# Substitutions in a minibinder against a DUF3800 domain-containing protein

Our target is a bacterial DUF3800 domain-containing protein.

Target sequence: MGIVMFVDETTSGSRSDGWGLEIAEERLAVGELIRRRVFQEVAEYNARTPAVFQGLVQPEDTERVLNGYALRTPRRIDPETQTELALKAFAGNGFLVLVGDRQVTELDEEIDLVLGTEVTFLKLVPLVGG

Starting minibinder: DLLEDALAEAEKNGAEFVADYEKNGGASKKEVAAAREPADDIVGFLARRARRNSSPESIENLFKLQGKLFENFYPRLVAAQ

Backbone model:
Amino acid sequence: MGIVMFVDETTSGSRSDGWGLEIAEERLAVGELIRRRVFQEVAEYNARTPAVFQGLVQPEDTERVLNGYALRTPRRIDPETQTELALKAFAGNGFLVLVGDRQVTELDEEIDLVLGTEVTFLKLVPLVGG
Amino acid sequence: DLLEDALAEAEKNGAEFVADYEKNGGASKKEVAAAREPADDIVGFLARRARRNSSPESIENLFKLQGKLFENFYPRLVAAQ
């Protein structure tokens, strides 16, 4: 059983300390990896339903704030719906997935999950609003 | 020096992309000015990663990534396909 390190990064230089998720498989498709990350962050949110969801992609009916996405009204988030949003964002380059310095571009591309594998979720900062 | 050459190339690519955006992208002066900071961020991102791993394989991957990042930030220049 191994731990995959997830790191969030922006092009502007923000980089999270990272967090680990236990994954038993030695290989996993990118889409399944995204799904597992999203299910974990939704489960953590739903346990206490704080005002701010700290997750990969923006849920419906939220506002972007400094440390995540603020919900107007406390509520549970559906992990299946949130996963669909994340997969759409990946397909539209709302974030990129890196293994080391190599971008993985296809949801069905399998990644070798060697001990200490670091997966970066690189969020693109929009240019000018337009 | 492989690392220094890569850093110089990254800077050159960033400057060229912004110049091309101004010249051929139909961008206003305001849009070009707003593009400089994100372009510098992309160059800086590549530089930070290349310093951590300057192997030829990593550098090759980073330049592919740099191209993709510019493509995503300047859709007018590349979206016609």

Every structure and binding outcome here is a computed prediction, not a measurement.

## P38M

We begin with P38M, in the binder's helix 2, and it ranks about the same as the start. Proline has no lasting partner, whereas methionine reaches target L127. Meanwhile, binder I42 and R48 let go of target T11, which may offset the gain. The start remains the template, our best design so far.

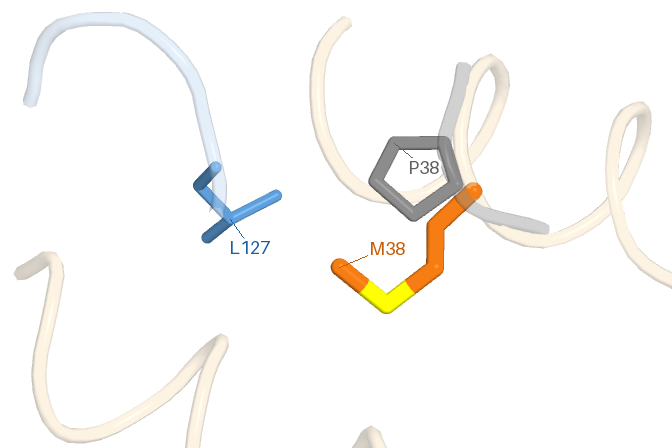
P38M beside target L127, with the old side chain in gray, the new one in orange and the target in blue. Here and below, any dashes link polar atoms that lie close in one sampled model; the text goes by what most predictions agree on, which may be fewer bonds.

## A35S + D41Q

With A35S + D41Q, both in helix 2, predicted affinity falls. Position 35 has no stable contact either way. Q41 stays against target T11 and S12 and adds a hydrogen bond to T11, but binder I42 loses T11 and binder F73 loses target L127. So an extra hydrogen bond is no guarantee of improvement.

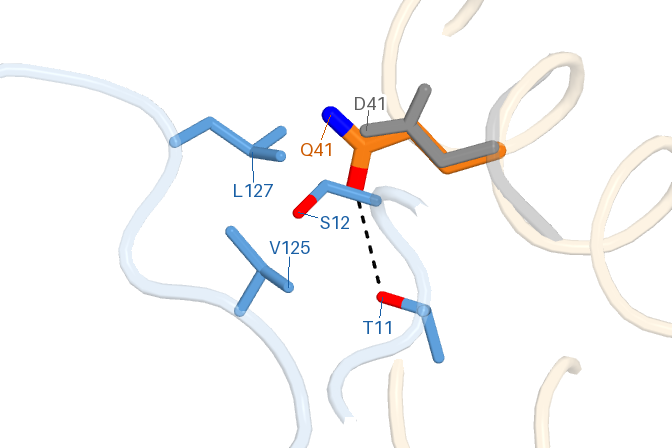
D41Q with target T11, S12, V125 and L127.

## D41P + R49M

Next comes D41P + R49M, which ranks far worse. In the template, D41 rests on target T11 and S12, while R49 forms salt bridges to target E9 and D101 and hydrogen bonds to T120 and the G100 backbone. The mutant cannot be placed reliably, so we have no new contacts to read. Methionine removes the charge and proline may distort helix 2; either could be responsible.

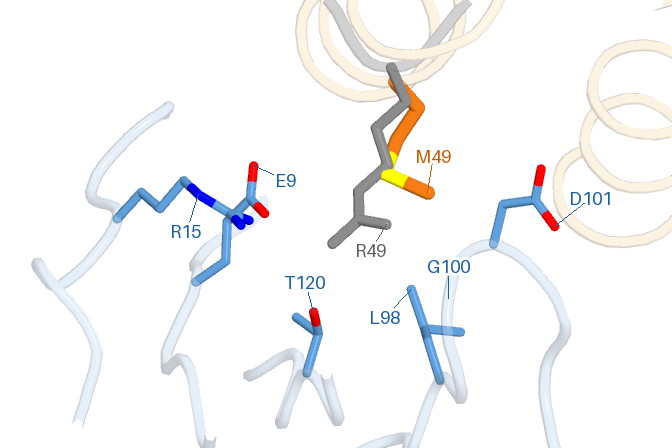
R49M among target E9, R15, G100, D101 and T120.

## E31K + R49K

The helix 2 mutant E31K + R49K is expected to be a weaker binder. Position 31 gives up only a glancing contact with target V128. K49 keeps the salt bridge to target E9 and remains near the like-charged R15, but loses D101, G100 and T120. Charge alone probably cannot replace arginine's branched tip, which can bond in several directions.

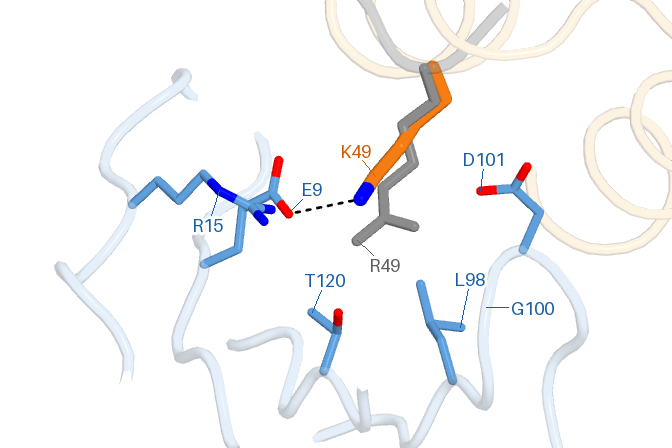
R49K among target E9, R15, G100, D101 and T120.

## D41Q + L65T

Under D41Q + L65T, the modelled interaction gets weaker. Q41 again hydrogen-bonds to target T11, and also meets V125. In helix 3, position 65 trades a nonpolar contact with target L98 for hydrogen bonds to the backbone of D101 and Q103. That may be a poor exchange, though D41Q has already appeared in a lower-ranking mutant.

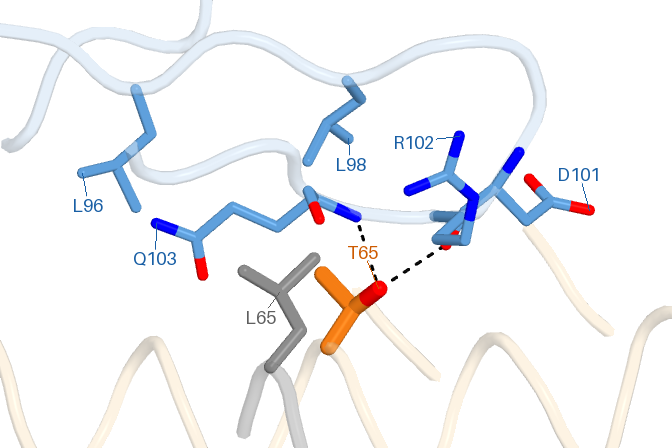
L65T with target L98, D101 and Q103.

## D41P + F45Y

D41P + F45Y ranks worse than the template. P41 only grazes target T11. A helical turn away, Y45 keeps phenylalanine's contacts with target E9 and L122, adds T11 and hydrogen-bonds to E9. Yet binder L69 loses target T11 and L122, suggesting that the pair disturbs the neighbouring packing.

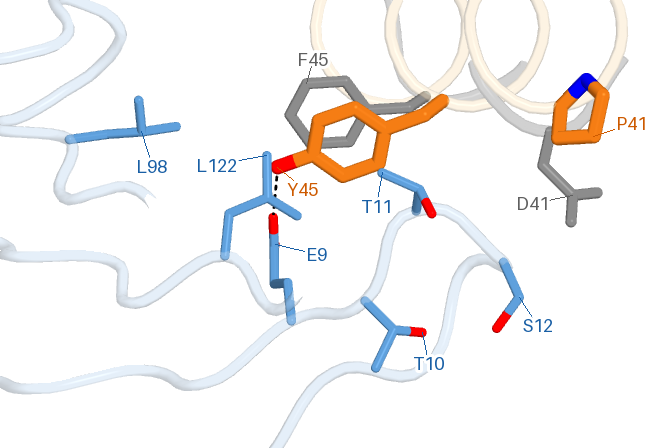
F45Y and D41P with target E9, T11, S12 and L122.

## I42A + F73W

I42A + F73W leaves predicted affinity essentially unchanged. Shortening residue 42 removes its contact with target T11. Over in helix 3, W73 keeps target L127 and exchanges V125 for T11. Either both substitutions are tolerated or they cancel, and we keep our template.

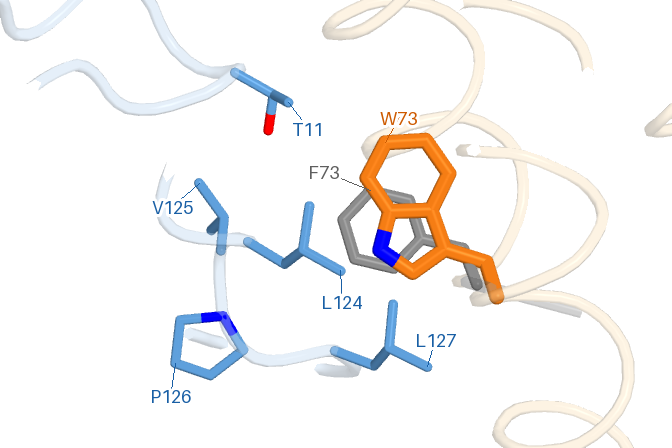
F73W with target T11, V125 and L127.

## L62F + N72V

Now take L62F + N72V, in helix 3: the modelled interaction gets much stronger. F62 lies against target D101, as leucine does. V72 retains target N93 and L124, without asparagine's hydrogen bond to N93. Around them, binder N53 gains a hydrogen bond to target D101, binder S58 settles against that same residue, and binder K68 meets target L96.

Both new side chains offer more nonpolar surface, though this pair alone cannot tell us which matters. The mutant becomes the template.

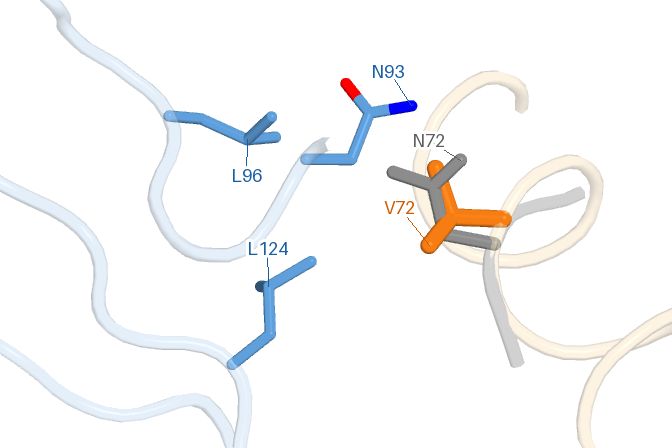
N72V with target N93, L96 and L124.

## A50M

When we add A50M, predicted affinity rises. Neither side chain at this helix 2 position holds a contact with the target. Elsewhere, binder F45 gains target T11 and binder L69 gains target L96, while binder V72 loses target L124. Methionine may adjust how the helices sit, but the contacts offer no direct explanation. We carry it forward with F62 and V72.

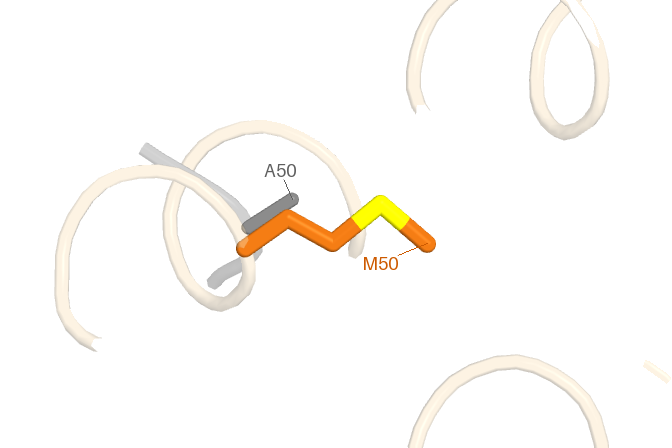
A50M, with no target residue near enough to draw.

## L69Y

L69Y, in helix 3, is expected to give a weaker binder. Leucine touches target T11 and a nonpolar patch made of L96, L122 and L124. Tyrosine keeps only T11 and L124, and binder K68 also loses target L96. A rigid ring with a polar tip seems to fit this patch less well.

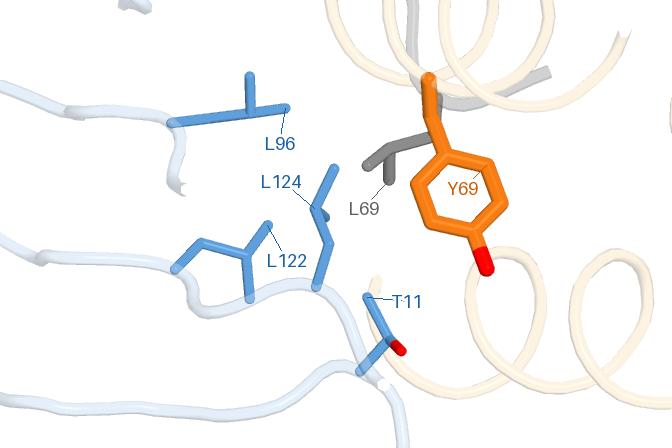
L69Y with target T11, L96, L122 and L124.

## V72N

V72N restores the starting residue, and predicted affinity falls sharply. Asparagine touches target N93, as valine does, and even adds L124. However, binder R76 and R48 lose their hydrogen bonds to the backbone of target G92 and T11, respectively, and binder F73 loses target L124.

Here we have isolated position 72, and valine clearly matters in this template. Perhaps its compact, nonpolar side chain helps its neighbours sit well.

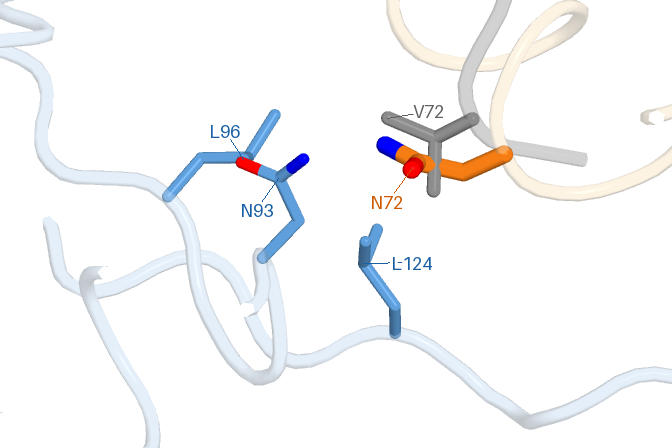
V72N with target N93, L96 and L124.

## L65A

The L65A mutant ranks worse. Leucine reaches from helix 3 to target L98, whereas alanine merely brushes Q103. Threonine also loses L98 at this position, so both results suggest a need for a nonpolar side chain long enough to reach that strand.

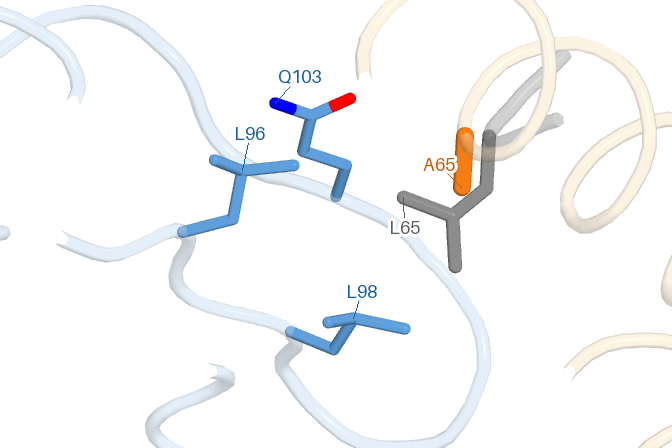
L65A with target L96, L98 and Q103.

## S58Y + R76M

With S58Y + R76M, toward opposite ends of helix 3, the modelled interaction gets much weaker. S58 hydrogen-bonds to target D101, which tyrosine hardly meets. R76 bonds to the backbone of target G92 and N93 and lies along L127, while methionine just skims N93. Both ends lose polar anchors, so we cannot single out either.

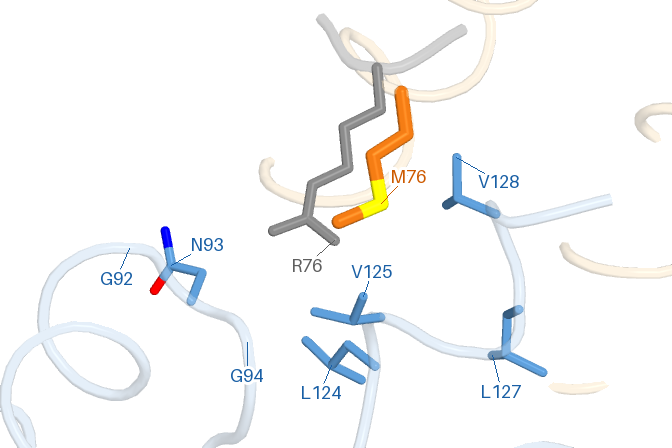
R76M with target G92, N93 and L127.

## F62L + R76H

F62L + R76H is expected to be a far weaker binder. L62 still touches target D101, but binder N53 loses its hydrogen bond there. H76 keeps none of arginine's contacts, plausibly because it is too short to reach the target's backbone at G92 and N93.

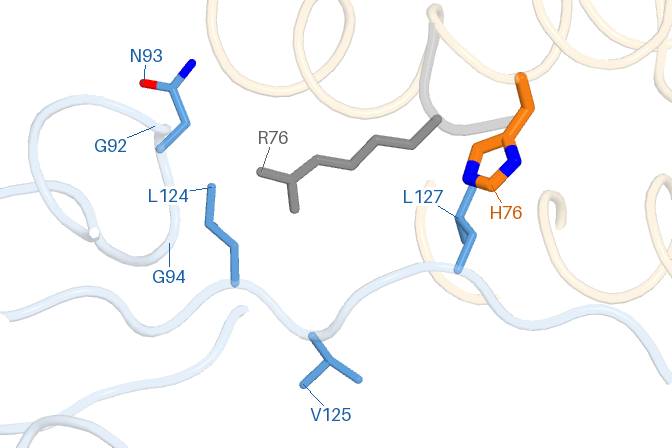
R76H with target G92, N93 and L127.

## F62V + R76Q

For F62V + R76Q, predicted affinity falls. V62 stays against target D101, although binder N53 again loses its bond. Q76 replaces arginine's contacts with a hydrogen bond to the backbone of target L127. That may be why the drop is milder than in the previous mutant, but position 62 differs too.

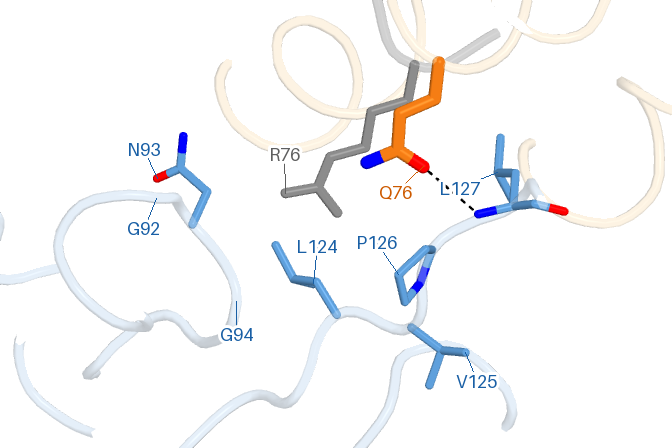
R76Q with target G92, N93 and L127.

## A34S + S58Y

A34S + S58Y ranks far worse. Position 34, in helix 2, has no regular target partner before or after. Y58 loses serine's hydrogen bond to target D101, and binder N61 comes away from target D101 and R102. Both mutants carrying S58Y drop steeply, so the likelier culprit is a ring too bulky for this spot.

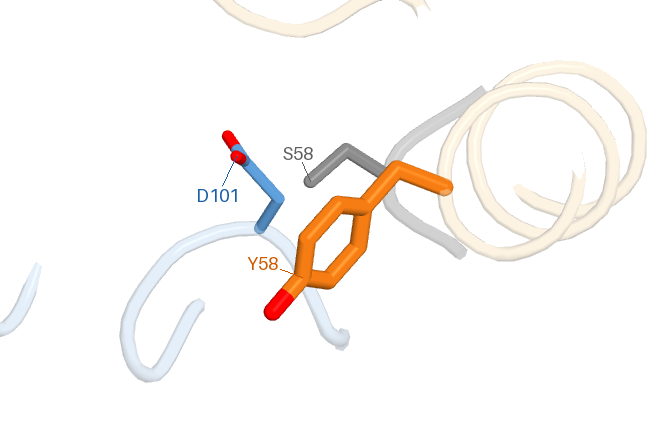
S58Y beside target D101.

## D41E + F62L

With D41E + F62L, the modelled interaction gets weaker. E41 keeps target T11 and S12 and adds a hydrogen bond to T11. L62 retains target D101, but binder N53 loses its bond there and binder S58 fits less snugly. Every mutant replacing F62 loses that N53 bond, hinting that the ring supports its neighbours, although we never see position 62 changed alone.

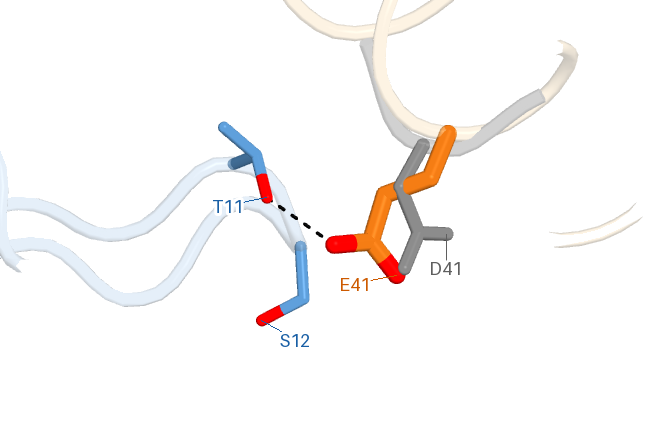
D41E beside target T11 and S12.

## A50M + L62F + N72V

Our best design overall carries A50M + L62F + N72V. It ranks far better than the start, and its interface is predicted with confidence.

Final sequence: DLLEDALAEAEKNGAEFVADYEKNGGASKKEVAAAREPADDIVGFLARRMRRNSSPESIENFFKLQGKLFEVFYPRLVAAQ

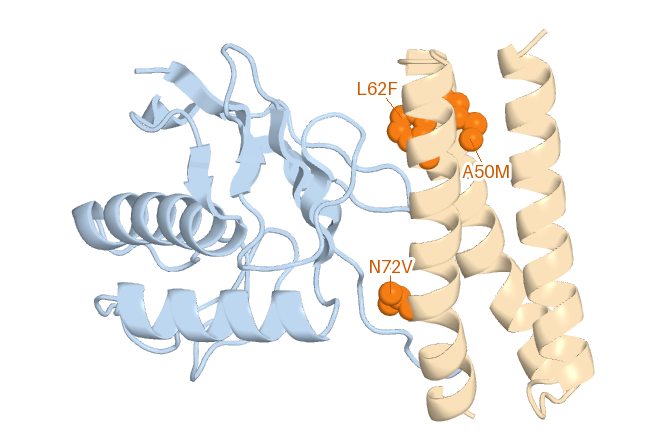
The whole final complex, with the target in pale blue, the binder in pale orange and the side chains of A50M, L62F and N72V as orange spheres.

So what does this target want? On the binder's helix 2, the predictions favor arginine at 49, spanning target E9 and D101, with D41 and F45 beside target T11. They also favor methionine at 50, apparently for an indirect reason.

On helix 3, they favor a nonpolar middle: leucines at 65 and 69 against the target's leucine-rich surface, valine at 72 and probably phenylalanine at 62. Polar anchors appear to matter on either side, with a small serine at 58 for target D101 and a long arginine at 76 for the backbone of target G92 and N93.

The clearest things to avoid in these models are alanine at 65, tyrosine at 69 and asparagine at 72. Paired substitutions also argue, less directly, against bulk at 58 and against replacing D41, R49 or R76. Across the series, the predictions tend to favor preserving the surrounding fit over adding a hydrogen bond.